Student: The target is an RNA polymerase sigma-70 factor of the ECF subfamily, from Acidobacteriota.

Target sequence: MCDELKVIERVLNGDVDAFGILVKRYEKQIVNYIYRMIGDYQDALELSQEVFLKAYLALKSYKSEYSFSTWLYKIAKNRTIDFVRKRKLNTVSIEGQGNEDSLKPQYEDSGLKPDEVFEKKRRANLVEKAVKQLPFEYREVIIMYHIDGLKYEEISEILDLPIGTVKNRIFRARKLLKEILEGEI

Starting binder: MKLSFKERVIKAFMIILRYMKGYNSPRAKKIREAIKEYLEEAIENGDDNEEAFKNFLKESLKQ

A model of the two together, with the target as the first chain:
């Protein structure tokens, strides 16, 4: 039996403390998704707070035909689109403005010491950088499918796209990611 | 003792901030201030419209 539906019912009946169970369960997942999409950790934290507040306000609209996490990703995806759209309007550059003033230091250090741990971290950093170079629509499906482990059906629901479109976009996104990694290593 | 809708929203937001390490972020402060301002205005006008408050929050979160 899914305890999550019982938690949701408690919240809808006025037990606000029960909402903390949902926040604790999903906050890292949502923050990491948004961070990978927008590249700024402080902004990702703030947007995630808004996602959970929106989820609380819209909780009556949640339908158990799909998981709460899928529904929450839908809210996160929409908020991320709105943020990126607004950020675009506030800058004069459409592209080539890759200035990412992250509060989080870049993990990149030329002349890294010989070490399997350092080499593994260097490769992970290169992949993360390459993912950030993907066009938005390719980036989101790579993160959802390969990093967050969502199924095609879940991604189809989150993005409101036919499953065939999702599969094709993942295929194309994976191909472009490979080209970026090969050309930039 | 049951909390009003507005009190529940405030409490939910404080719970979110507790788990997410953003309690005093500029955005969290802005949201708290907007809620406070709305509530003060609603009290002065004798307004207890739950739907209006919900729409106010929805618009505030778009930014």
């Amino acid at each position: 039996m899914c305890d999550e539906l019982k938690v949701i019912e408690r919240v809808l009946n006025g037990d606000v403390d029960a909402f903390g169970i949902l926040v604790k369960r999903y906050e890292k997942q949502i923050v990491n998704y948004i961070y990978r999409m927008i590249g700024d950790y402080q902004d990702a934290l703030e947007l995630s707070q808004e996602v959970f507040l929106k989820a609380y306000l819209a909780l009556k609209s949640y339908k158990s035909e799909y998981s709460f996490s899928t529904w929450l990703y839908k809210i996160a995806k929409n908020r991320t689109i709105d943020f990126v759209r607004k950020r675009k309007l506030n800058t004069v550059s459409i592209e080539g403005q890759g200035n990412e003033d992250s509060l989080k230091p870049q993990y990149e250090d030329s002349g890294l010491k010989p070490d399997e741990v350092f080499e593994k971290k260097r490769r992970a950093n290169l992949v993360e950088k390459a993912v950030k170079q993907l066009p938005f629509e390719y980036r989101e499906v790579i993160i959802m499918y390969h990093i967050d482990g969502l199924k095609y059906e879940e991604i189809s629901e989150i993005l409101d796209l036919p499953i065939g479109t999702v599969k094709n976009r993942i295929f194309r996104a994976r191909k472009l990611l490979k080209e970026i990694l090969e050309g930039e290593i | 003792m049951k909390l009003s809708f507005k009190e529940r929203v405030i409490k939910a937001f404080m719970i979110i901030l507790r788990y997410m390490k953003g309690y005093n972020s500029p955005r969290a402060k802005k949201i708290r201030e907007a809620i406070k301002e709305y509530l003060e205005e609603a009290i002065e006008n004798g307004d207890d419209n739950e739907e209006a408050f919900k729409n106010f929050l929805k618009e505030s979160l778009k930014q």

All structures and binding outcomes here are a model's predictions, not laboratory measurements.

What happens with K to N at position 11 and L to E at position 17, in the binder's first helix?

Tutor: Predicted binding is weaker than for the starting design, which remains the current lead. The model cannot place either binder reliably on the target, so contacts offer no explanation.

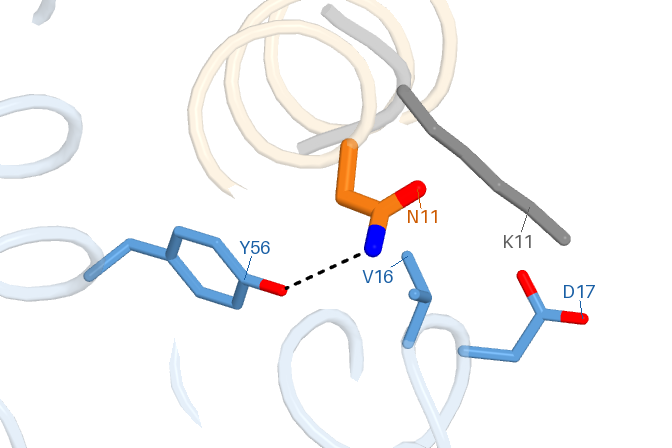
K to N at position 11 near target V16, D17 and Y56, with the old side chain gray, the new one orange and target residues blue. These views use one predicted model apiece and draw its polar contacts as dashes; the text follows the consensus of the predictions, so the two can differ.

Student: How about R to L at position 8 and F to E at position 13, in that helix, with M to L at position 20 in the following loop?

Tutor: This variant scores below the current lead. It removes a positive charge and trades an aromatic ring for an acid, but with the docking still uncertain, no single replacement can be blamed.

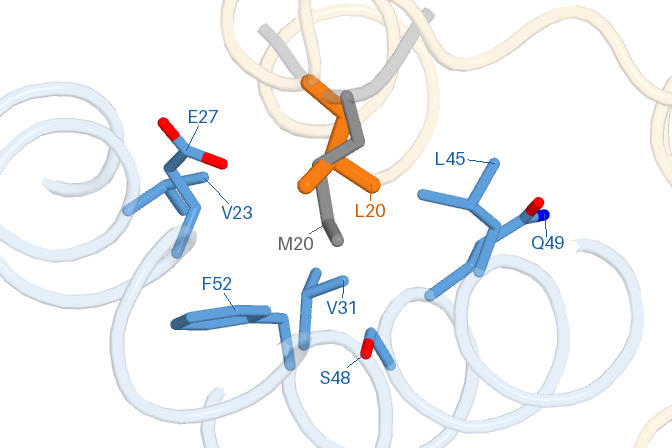
M to L at position 20, with target L45, S48, Q49 and F52.

Student: In the third helix, what about K to L at position 54, L to Y at position 61 and K to S at position 62?

Tutor: Predicted affinity is about the same, so the current lead stays. A defined pose does emerge: binder Y61 rests against target E46 and hydrogen-bonds to Q49, using a hydroxyl-bearing ring where leucine offered only hydrocarbon. Binder L54 grazes target E50, and S62 finds no lasting partner.

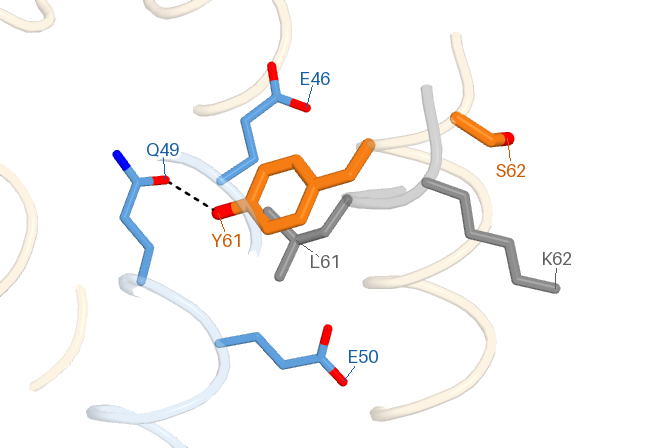
L to Y at position 61 and K to S at position 62 near target E46, Q49 and E50, with the old binder overlaid on the new pose.

Student: And R to A at position 8, P to V at position 26 and L to I at position 57, one in each helix?

Tutor: The variant scores level with the current lead and is not kept. Its placement on the target remains unresolved.

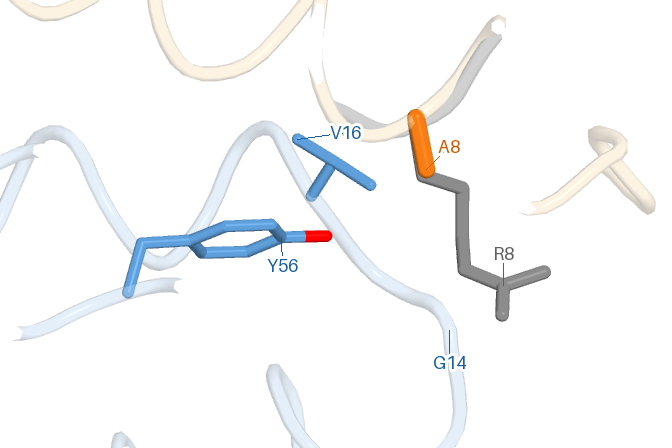
R to A at position 8, with target G14, V16 and Y56.

Student: What comes of R to D at position 8 with A to N at position 12?

Tutor: Predicted affinity is lower. Aspartate and asparagine both favor helices less than the residues they replace, which might matter here, but there is no dependable pose to interpret.

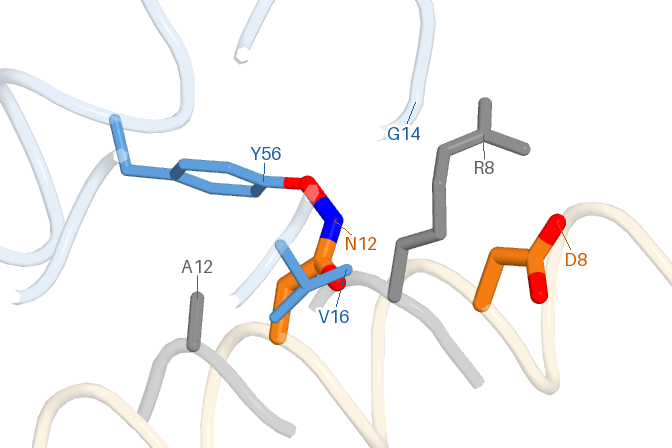
R to D at position 8 and A to N at position 12, with target G14, V16 and Y56.

Student: Suppose we take L to F at position 17, N to D at position 49 in a loop, and L to F at position 61?

Tutor: Predicted binding is essentially unchanged. Two added aromatic rings and an acid leave the docking unsettled, and the current lead stands.

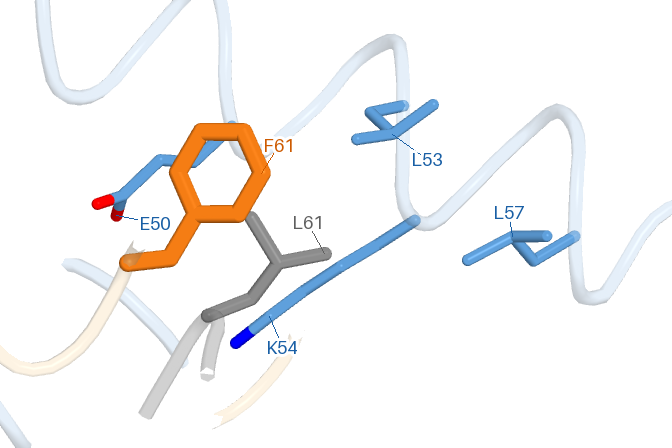
L to F at position 61, with target E50, L53, K54 and L57.

Student: What about V to W at position 9, I to F at position 16 and Y to I at position 19?

Tutor: This variant is less likely to bind, by the model. It substantially reshapes the hydrophobic side chains of the first helix, but yields no trustworthy contacts to account for the loss.

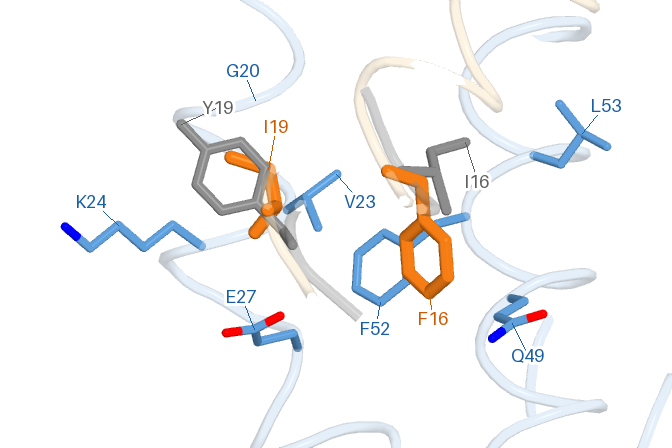
I to F at position 16 and Y to I at position 19, with target V23, K24, F52 and L53.

Student: How does K to F at position 54 fare with L to Y at position 61?

Tutor: It scores about even with the current lead, still the starting design. This time no reliable pose appears, so tyrosine at 61 does not guarantee one.

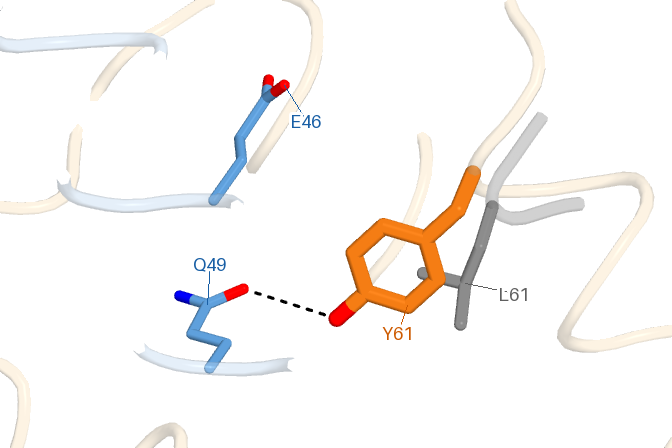
L to Y at position 61 near target E46 and Q49, with the old binder overlaid on the new pose.

Student: And R to W at position 8, A to Q at position 12 and A to G at position 28, in the second helix?

Tutor: The combination is expected to reduce affinity. Glycine may loosen that helix, though the uncertain docking leaves the cause open.

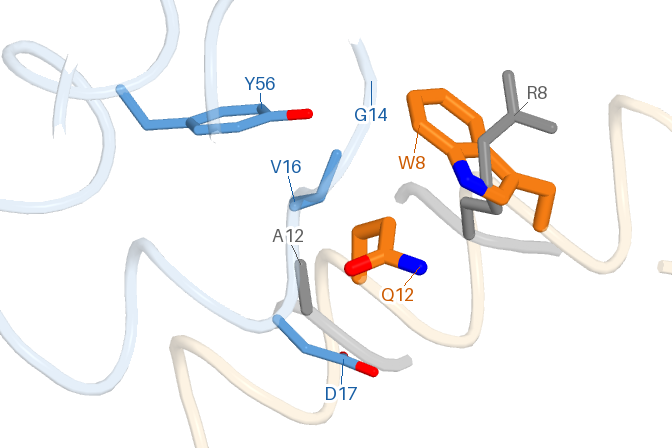
R to W at position 8 and A to Q at position 12 near target V16, D17 and Y56, with the old binder overlaid on the new pose.

Student: What about K to S at position 6, A to S at position 28 and L to Y at position 61?

Tutor: Predicted binding is much stronger, and this becomes the current lead. The binder now takes a defined pose, with Y61 lying against target E50, S28 brushing target Q49, and S6 making no consistent contact. Tyrosine plausibly suits this polar patch, but it brought no gain in two earlier variants, so the credit belongs to the combination.

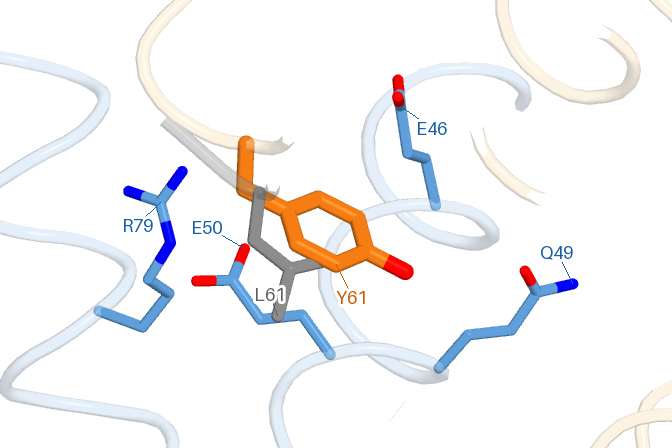
L to Y at position 61 near target E46, Q49, E50 and R79, with the old binder overlaid on the new pose.

Student: From there, what do Y to T at position 23, in the loop, and Y to N at position 61 do?

Tutor: Predicted affinity is lower. Binder Y23 sat against target Q42, whereas T23 only skims Q42 and L45. Likewise, N61 only brushes target E50 and R79. The smaller side chains probably cover too little surface.

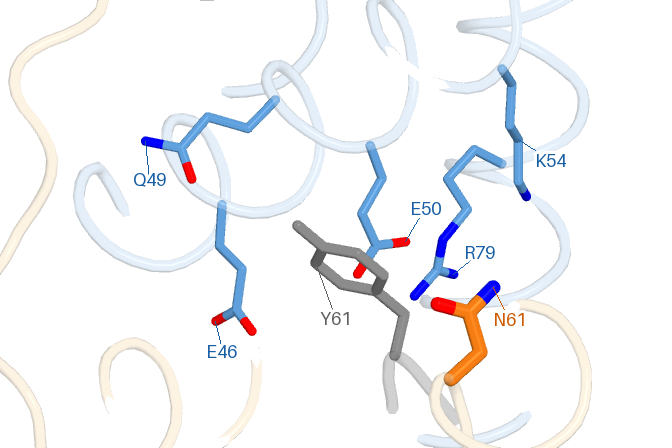
Y to N at position 61, with target E46, Q49, E50 and R79.

Student: And I to N at position 31, in the second helix, with K to Y at position 62?

Tutor: That scores below the current lead. Binder position 31 loses its faint contact with target E46. Y62 still lies against target K86 and adds packing and a hydrogen bond with D82, but loses the backbone hydrogen bond that K62 made with K86. Those losses may outweigh the gain, or polar N31 may unsettle the binder's fold.

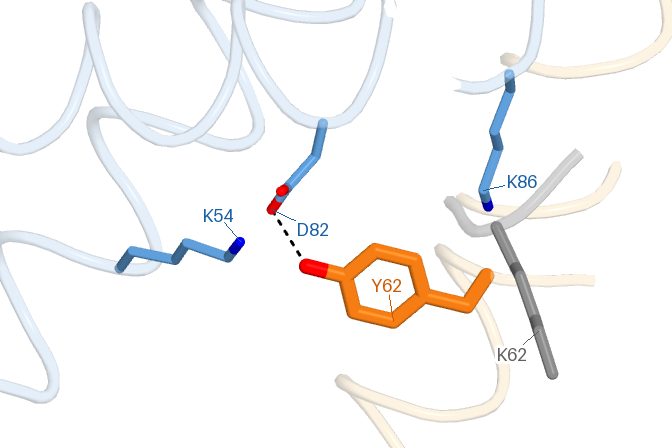
K to Y at position 62, with target K54, D82 and K86.

Student: What about L to M at position 17, K to L at position 54 and Y to W at position 61?

Tutor: By the model, binding is less likely. Binder positions 17 and 54 keep their contacts with target Q49 and L57, respectively. W61 even adds a hydrogen bond to target E50 and reaches target L53 and K54. The contacts don't explain the drop; a broader footprint is no assurance of improvement.

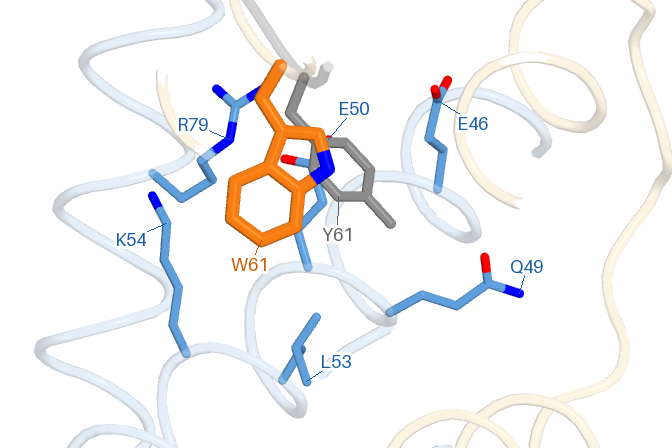
Y to W at position 61, with target E50, L53 and K54.

Student: How about L to F at position 17 with Y to L at position 61?

Tutor: Predicted affinity is far lower. F17 has only a slight hold on target Q49, where L17 packed, and binder I15 loses target D17. L61 still meets target E50, but without a ring or hydroxyl it may suit that polar surface less well. Either replacement could be responsible.

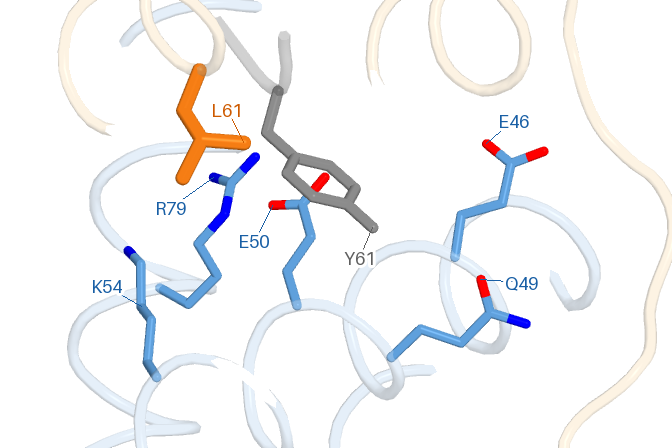
Y to L at position 61, with target E46, Q49 and E50.

Student: What if Y to L at position 61 comes with E to K at position 41 and N to S at position 45, both in the second helix?

Tutor: This variant scores far below the current lead. Binder positions 41 and 45 have no persistent target contact before or after, while position 61 loses E50. The interface shifts too: binder R27 moves its salt bridge from target E46 to E50, binder S25 and R27 pack against E46, and I15 leaves target D17. Two large drops now share the return to leucine, suggesting that Y61 matters, although neither isolates it.

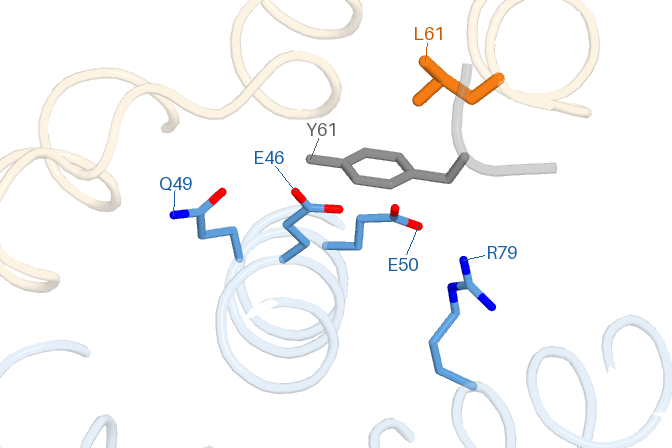
Y to L at position 61, with target E46, Q49, E50 and R79.

Student: And R to N at position 32, in the second helix, with K to S at position 62?

Tutor: The pair is expected to enhance affinity, and both carry forward into the current lead. R32 hardly reached target Q49, but N32 hydrogen-bonds to it, a natural pairing of two amides. S62 gives up the backbone hydrogen bond and most contact with target K86. The new bond may help, as may removing a positive charge beside that lysine.

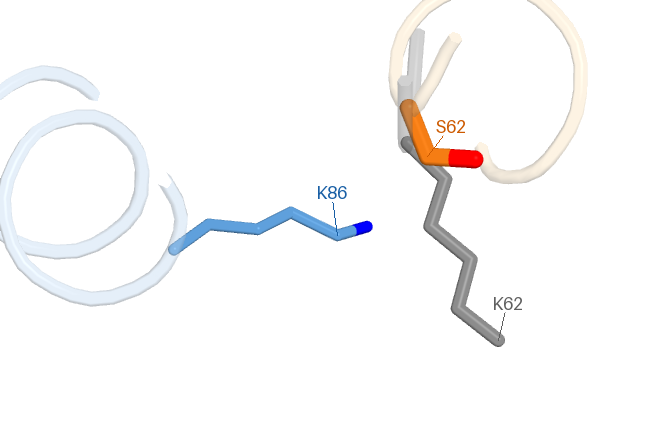
K to S at position 62, with target K86.

Student: What follows from L to A at position 17, Y to R at position 19 and L to A at position 57?

Tutor: Predicted binding is much weaker. The alanines lose the contacts that binder L17 made with target Q49 and binder L57 with target L53. R19 keeps target V23 and K24 and gains a salt bridge to E27, but loses G20 and puts positive charge near K24. Binder Y61 also leaves target E46. Lost packing and repulsion plausibly outweigh the salt bridge.

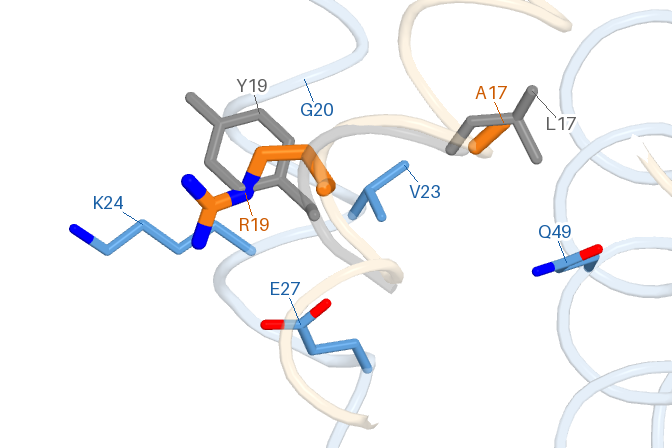
Y to R at position 19 and L to A at position 17, with target G20, V23, K24, E27 and Q49.

Student: What about V to A at position 9, I to T at position 15 and Y to L at position 23?

Tutor: Predicted affinity is higher, making this the current lead. Two contacts lighten: binder position 9 goes from packing against target L57 to grazing Y56, and position 15 from packing against target V16 and D17 to skimming D17, F19 and G20. Meanwhile, L23 covers target L45, E46 and Q49, where Y23 covered just L45. Binder S28 gains packing and a backbone hydrogen bond with E46, and Y61 exchanges its E46 contact for a hydrogen bond to Q49. Together, the smaller side chains may let the binder seat better.

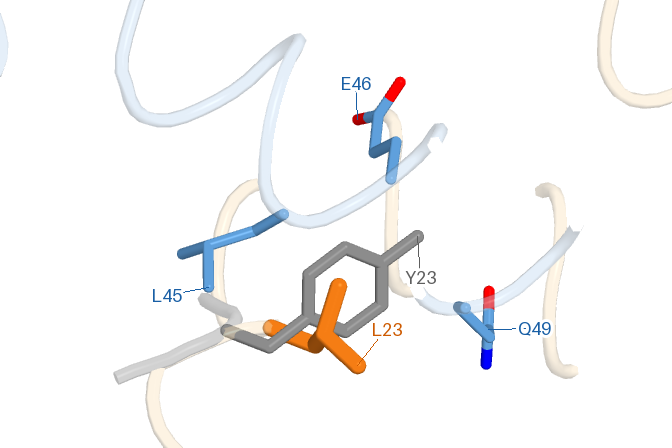
Y to L at position 23, with target L45, E46 and Q49.

Student: Which design is best overall?

Tutor: This last one, which scores far above the start and has a confidently predicted interface. It carries S6, A9, T15, L23, S28, N32, Y61 and S62.

Final binder: MKLSFSERAIKAFMTILRYMKGLNSPRSKKINEAIKEYLEEAIENGDDNEEAFKNFLKESYSQ

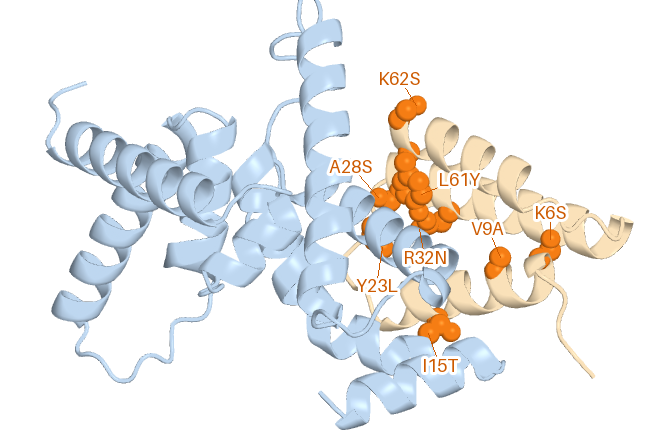
The final complex, with the target pale blue, the binder pale orange and side chains that differ from the start as orange spheres.

Student: So what does this target want from a binder?

Tutor: The predictions favor hydrophobic packing across its helices. Binder I16 and M20 cover target F52, with I16 also reaching F19 and L53. Binder F5, F53 and K54 surround target L57, and binder L57 meets target L53. Binder A12 fits against target Y56, R8 and K11 lie along target V16, and Y19 spans target G20, V23 and K24.

Around target E46, Q49 and E50, they favor polar partners: binder R27 for a salt bridge with E46, S28 for hydrogen bonds to it, and N32 and Y61 for hydrogen bonds to Q49. Y61 also packs against E50 and makes a backbone hydrogen bond with target R79. Nearby, leucine suits binder position 23, and small, neutral S62 rests against target K86.

They disfavor variants that replace Y61 with leucine, asparagine or tryptophan, trim the leucines at binder positions 17 and 57 to alanine, or bring positive charge beside target K24. Every replacement came with others, so these preferences are inferences from combinations.